Shaping a minibinder against a bacterial antitoxin

The target is a bacterial antitoxin, or possibly one domain of it, with this sequence: MATKKHKVPMRHINIGDLSRGQASRLIKEVADKDEPAYVLRYGKPIAVVISNERYERLMSEGIDPSEH

Its binding site combines an exposed strand edge with a hydrophobic patch spread over helix and sheet, bordered by charged residues. The starting binder has 77 residues: SPGETVVVALPPSIQKEVEEKLKRSDSPAAREIRRLLREFAKYDGPKGEFVPVLKDLSDEIVDLFERLFRAIDALLQ

Predicted starting complex, target first:
């Protein structure tokens, strides 16, 4: 089987733009659409928000989605 | 609903920086982070870690999550 070549779309949101409504929307969209998101601080990823199912699958494959 | 639980994971370098600053700081941000981590420990998920699992997306848990990021942002300034 060839190496998977398609990437899951990644959403980026700046930590300073988070608000009560934006955090809720982000989390629900990640849960509903299974689309991981990076939280950025000065352009640097400081966290990943990811569905539990995808997180566990990646970790079982030896891939830590938070490392970058 | 698919994907109703969510993980928030901090890279190890970021987690270590936050933990080190928490040991040395009694700022409002540091106190808020310690309090929020105690609140997250009440939920059925990873305890004592910066990898909270949001098994219930209630407004209360989402609010704690937003407040945690706001406090982390302030701590890292």
């Amino acid at each position: 089987m060839a190496t998977k070549k398609h990437k899951v779309p990644m959403r980026h949101i700046n930590i300073g733009d988070l608000s009560r409504g934006q955090a809720s929307r982000l989390i629900k969209e990640v849960a509903d659409k299974d689309e991981p998101a990076y939280v950025l601080r000065y352009g640097k990823p400081i966290a990943v928000v990811i569905s539990n199912e995808r997180y566990e699958r990646l970790m079982s494959e030896g891939i830590d989605p938070s490392e970058h | 609903s698919p994907g109703e639980t969510v993980v928030v994971a901090l890279p190890p370098s970021i987690q270590k920086e936050v933990e080190e600053k928490l040991k040395r700081s009694d700022s409002p941000a540091a106190r808020e982070i310690r309090r929020l981590l105690r609140e997250f420990a009440k939920y059925d998920g990873p305890k004592g870690e910066f990898v909270p699992v949001l098994k219930d997306l209630s407004d209360e848990i989402v609010d704690l999550f937003e407040r945690l990021f706001r406090a982390i942002d302030a701590l890292l300034q």

Binder T5, V7 and A9, on the first strand, form backbone hydrogen bonds with target N52, I50 and V48. The binder's third helix lies across the patch, from target A23 and I27 at one end to R41 at the other. All structures and binding outcomes here are predictions, with no experiment behind them.

1. The predicted effect of I33->V with F69->M on binding is favorable, and this variant becomes the current lead. Binder position 33, in the second helix, makes no lasting target contact with either side chain. On the third helix, M69 meets the same target residues as the phenylalanine did: I15, L18, V39 and A47. Binder F65 gains target L18 and binder V51 gains target Y55, while binder D73 loses a backbone hydrogen bond to target R41. Flexible methionine may fit the patch better than a rigid ring, but neither mutation is tested alone.

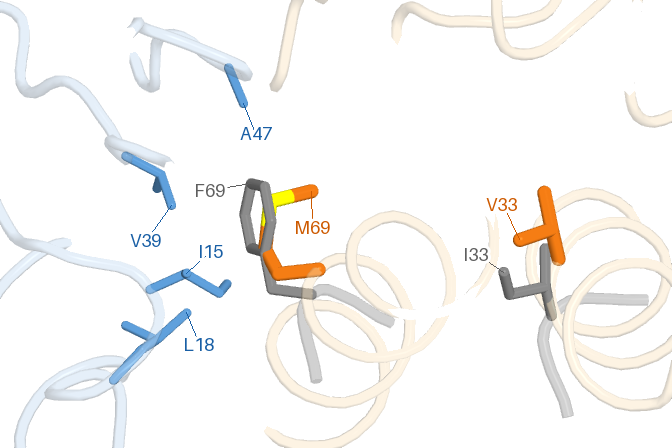
F69->M and I33->V, with old side chains in gray, new ones in orange, and target I15, L18, V39 and A47 in blue. Only one of the repeated predictions is pictured each time, with dashes for its possible hydrogen bonds; the description keeps to bonds found in a majority of the models.

2. For P12->E with L76->F, the computed verdict is inconsequential, so the lead stands. In the binder's first helix, P12 rests against target E67, whereas glutamate only grazes target S66. Near the end of the third helix, F76 lies against target R41 as leucine did, which suggests that either large hydrophobic group can serve there.

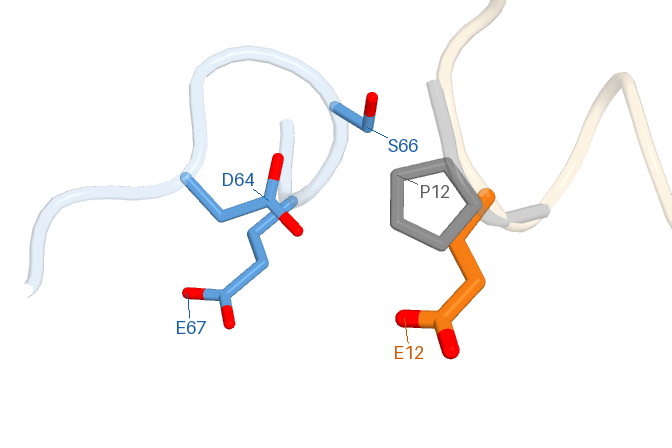
P12->E, shown with target D64, S66 and E67.

3. On this prediction, A9->K would leave binding about the same, and the variant is set aside. The lysine keeps the backbone bond to target V48, reaches target Y55 and S66, and forms a salt bridge with target D64. Meanwhile binder K47 loses its salt bridge to target E56, so gain and loss may cancel.

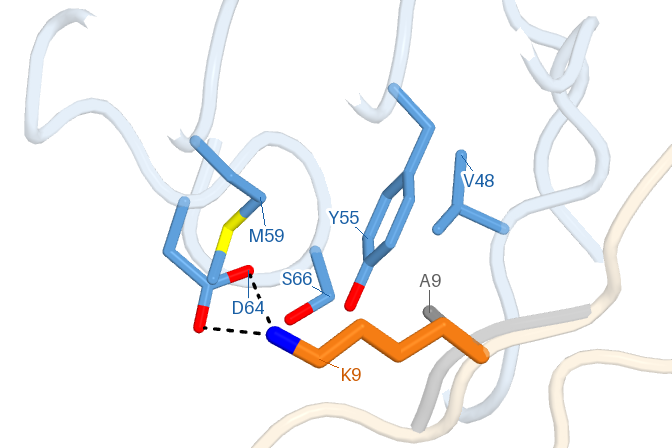
A9->K among target V48, Y55, M59, D64 and S66.

4. The modelled effect of K47->I is neutral, and the lead is unchanged. This binder loop lysine hydrogen-bonds to target N52, leans on Y55 and pairs with the charge of E56, while isoleucine holds no steady contact. The contacts do not explain why losing all this costs so little.

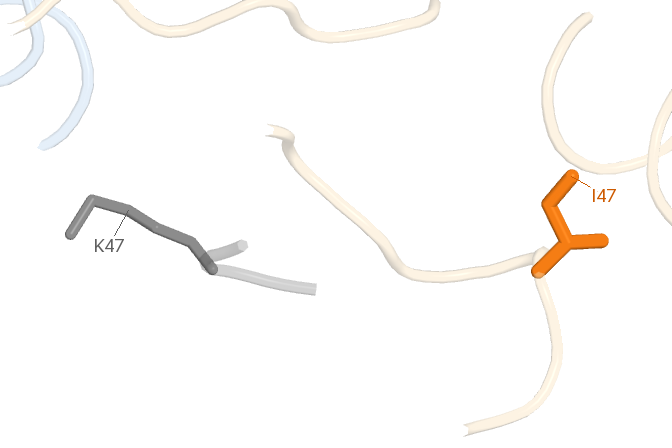
K47->I, with the old binder laid onto the new pose and no target residue near enough to draw.

5. The computed verdict on L57->Y with F65->N is strongly detrimental, and both are dropped. In the lead, binder loop residue L57 touches target I27, and F65 on the third helix sits among target L18, A23, I27 and V49. The variant cannot be placed reliably on the target, so its contacts are unknown. A small polar amide plausibly suits that greasy surface poorly, though the bulkier tyrosine may share the blame.

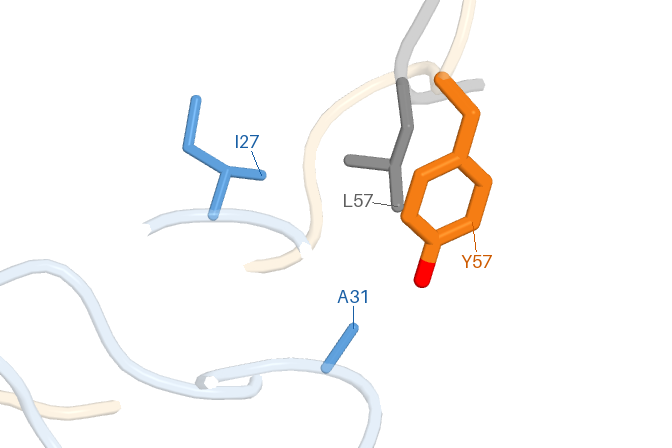
L57->Y beside target I27 and A31, with the variant laid onto the earlier design's pose.

6. By prediction, V6->F with I14->F would weaken binding, so the lead stays. On the binder's first strand, V6 touches target V30 and A31, and the ring adds I27, I50 and S51. Position 14, in the first helix, meets target I46 either way. However, binder T5 no longer nestles against target N52, nor binder L76 against target R41. The added bulk may shift the binder, though which ring is responsible is unclear.

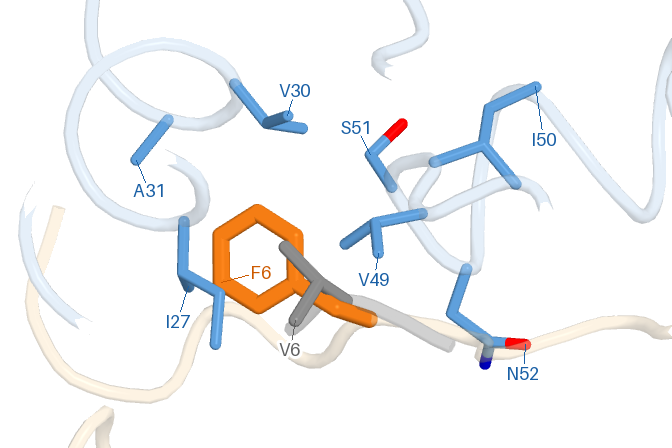
V6->F, shown with target I27, V30, A31, I50 and S51.

7. The expected effect of T5->S on binding is neutral, and threonine stays. Serine preserves the binder strand's backbone bond to target N52 and trades packing against that residue for another hydrogen bond. The backbone pairing probably matters more than threonine's methyl group.

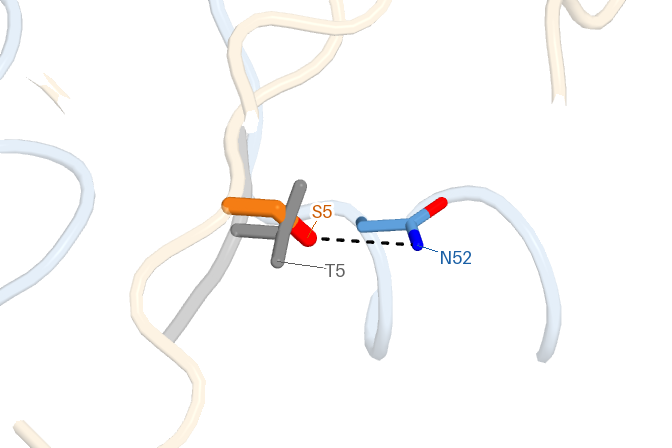
T5->S beside target N52.

8. For A9->K with K47->H, the predicted verdict is beneficial, and both enter the current lead. Binder K9 again forms a salt bridge with target D64 and lies along target V48, Y55 and S66. In the loop, H47 hydrogen-bonds to target N52 and E56 and stays against Y55, although binder V51 slips from that tyrosine. Since A9->K alone is neutral, the gain comes from the histidine or the combination. Perhaps a mostly uncharged histidine holds target E56 without placing a second positive charge near binder K9.

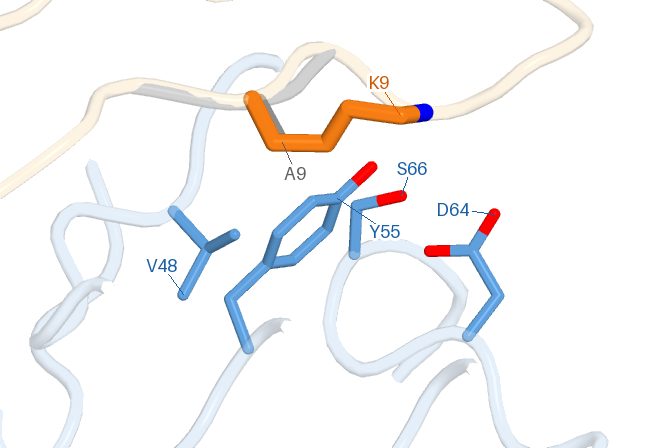
A9->K, shown with target V48, Y55, D64 and S66.

9. On this prediction, R24->N would make no real difference to binding, and it is not kept. Neither side chain at this position in the binder's first helix steadily touches the target, which fits the result.

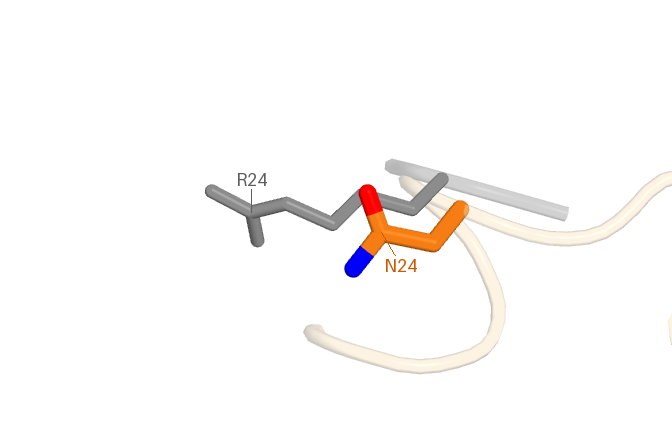
R24->N, with no target residue close enough to draw.

10. The predicted effect of V62->I is favorable, and it joins the current lead. On the binder's third helix, valine touches target R20, A23 and S24, whereas isoleucine touches A23, S24 and I27. Binder L57 gives up its own contact with I27. This mutation stands alone, so it earns the credit, and its extra carbon probably covers the hydrophobic face of the target helix more fully.

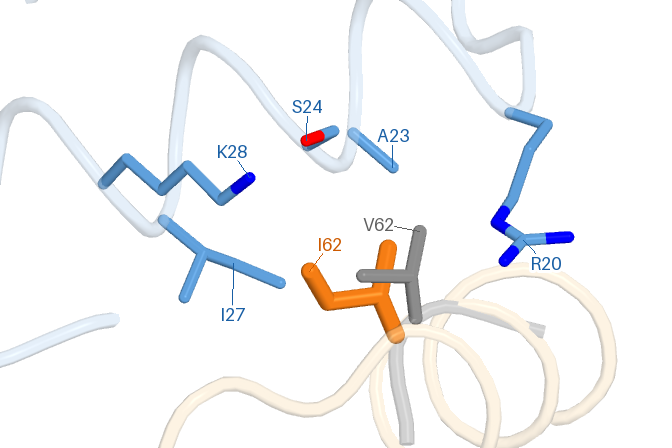
V62->I against target R20, A23, S24, I27 and K28.

11. The modelled verdict on K9->R with D73->I is severely detrimental, so neither is kept. Arginine retains the strand pairing and hydrogen-bonds to target Y55, but loses lysine's links to target D64 and S66. On the third helix, I73 touches target I15, R41 and I46 but cannot replace aspartate's salt bridge to R41. Binder H47 also loses its hydrogen bonds. The broken charge pairs are a likely cause, though their shares cannot be separated.

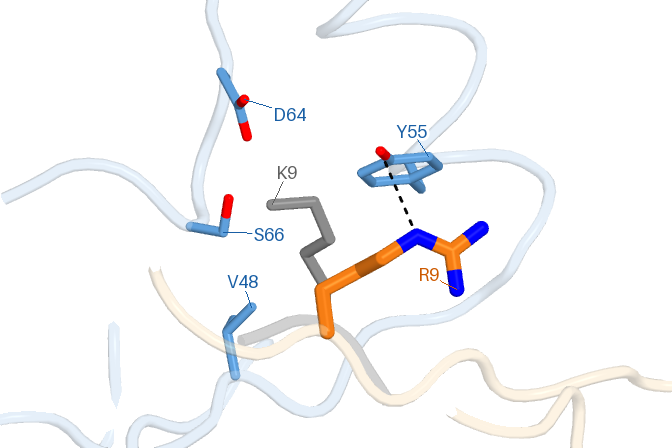
K9->R among target V48, Y55, D64 and S66.

12. As computed, F65->A with R70->L would make binding much weaker, and the lead holds. Both lie on the binder's third helix. Alanine only brushes target I27, leaving the ring's place among target L18, A23 and V49 unfilled. Leucine touches target I15 but lacks arginine's hydrogen bond to the backbone of target L18. Both variants that remove F65 fare very badly, which points to the ring, although each carries a second mutation.

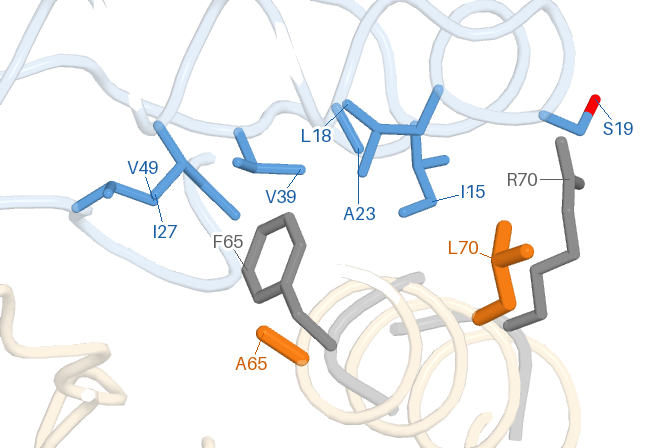
F65->A and R70->L, shown with target I15, L18, A23, I27 and V49.

13. The predicted effect of L76->A is strongly detrimental, so leucine stays. Binder L76 rests on target R41, which alanine scarcely reaches. More distant contacts also go, including binder M69 with target V39 and binder P11 with target S66. Since phenylalanine is tolerated in variant 2, this position seems to need bulk against the arginine's long side chain, perhaps to steady the helix end.

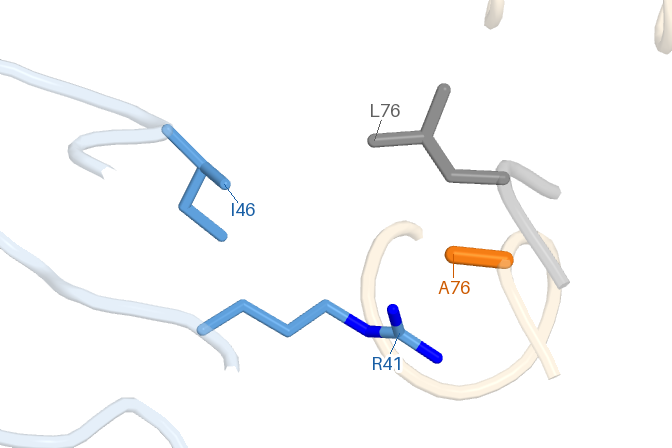
L76->A beside target R41 and I46.

14. For V51->L, the computed verdict is heavily detrimental, and valine is retained. In the lead, this binder loop residue only skims target Y55, and leucine makes no stable contact. Binder H47 loses its hold on target N52 and Y55, and binder K9 its packing against target V48. The longer side chain may disturb the loop, but its direct contacts do not explain so large a loss.

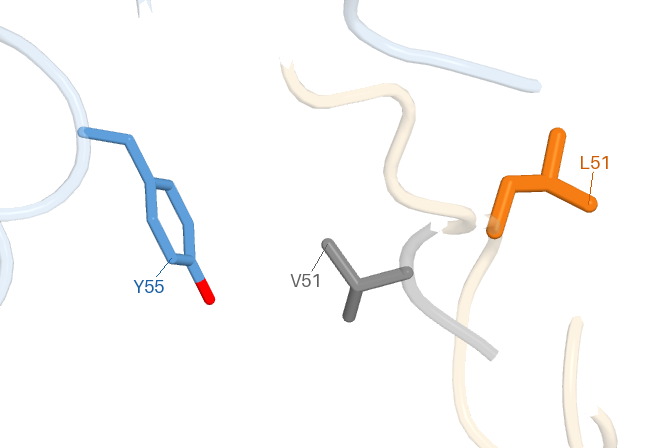
V51->L near target Y55.

15. On this prediction, Q77->D would leave binding much as it is, and the lead is unchanged. The binder's terminal residue hardly reaches target R41 in either form, and the new negative charge makes no salt bridge.

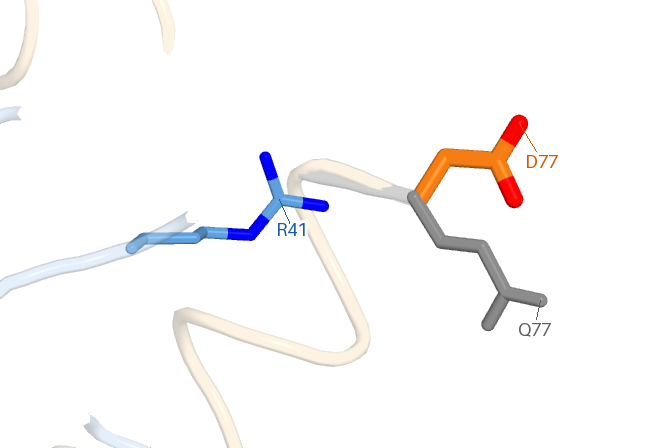
Q77->D near target R41.

16. The modelled effect of I62->G with R70->N is detrimental, and neither is adopted. Glycine keeps only faint contact with target A23, S24 and I27, and may also loosen the binder's helix. Asparagine loses the bond to the backbone of target L18 and merely grazes I15. Binder D59 gains polar links to target S24 and K28, but binder K9 loses its salt bridge to target D64. Either mutation could drive the decline.

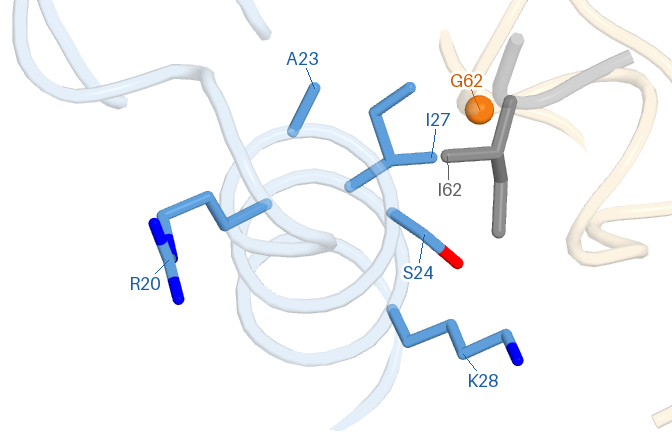
I62->G, shown with target R20, A23, S24, I27 and K28.

The best design is variant 10, which carries I33->V, F69->M, A9->K, K47->H and V62->I. It is predicted to bind far better than the start, with a confidently modelled interface. Its sequence is: SPGETVVVKLPPSIQKEVEEKLKRSDSPAAREVRRLLREFAKYDGPHGEFVPVLKDLSDEIIDLFERLMRAIDALLQ

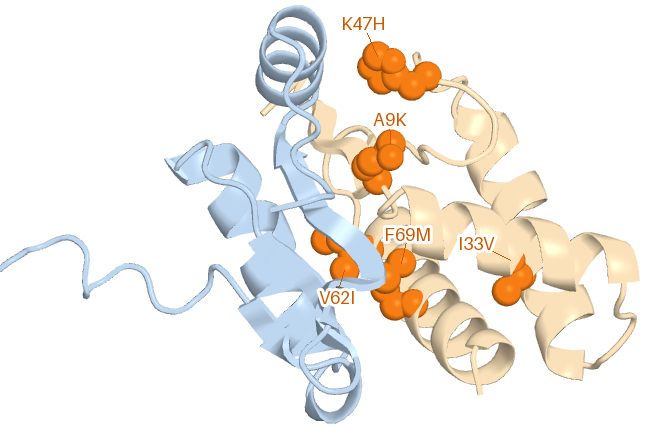
The whole final complex, with the target in pale blue, the binder in pale orange, and side chains that differ from the start as orange spheres.

The predictions favor a binder that pairs with the target's strand edge through positions 5, 7 and 9 and covers the hydrophobic patch with a helix. On that helix they favor isoleucine at 62 against target A23 and I27, and a large hydrophobic residue at 76 against target R41. Paired mutations suggest, less firmly, phenylalanine at 65, methionine at 69, arginine at 70 to reach the target backbone, and aspartate at 73 to pair with target R41. At the polar rim, they favor lysine at 9 facing target D64 together with histidine at 47 facing target N52 and E56.

The changes to avoid, on these predictions, are shrinking binder position 76 and putting leucine at 51. Probably also unwise are a small or polar residue at 65, glycine at 62, rings at both 6 and 14, and giving up the salt bridges at 9 and 73.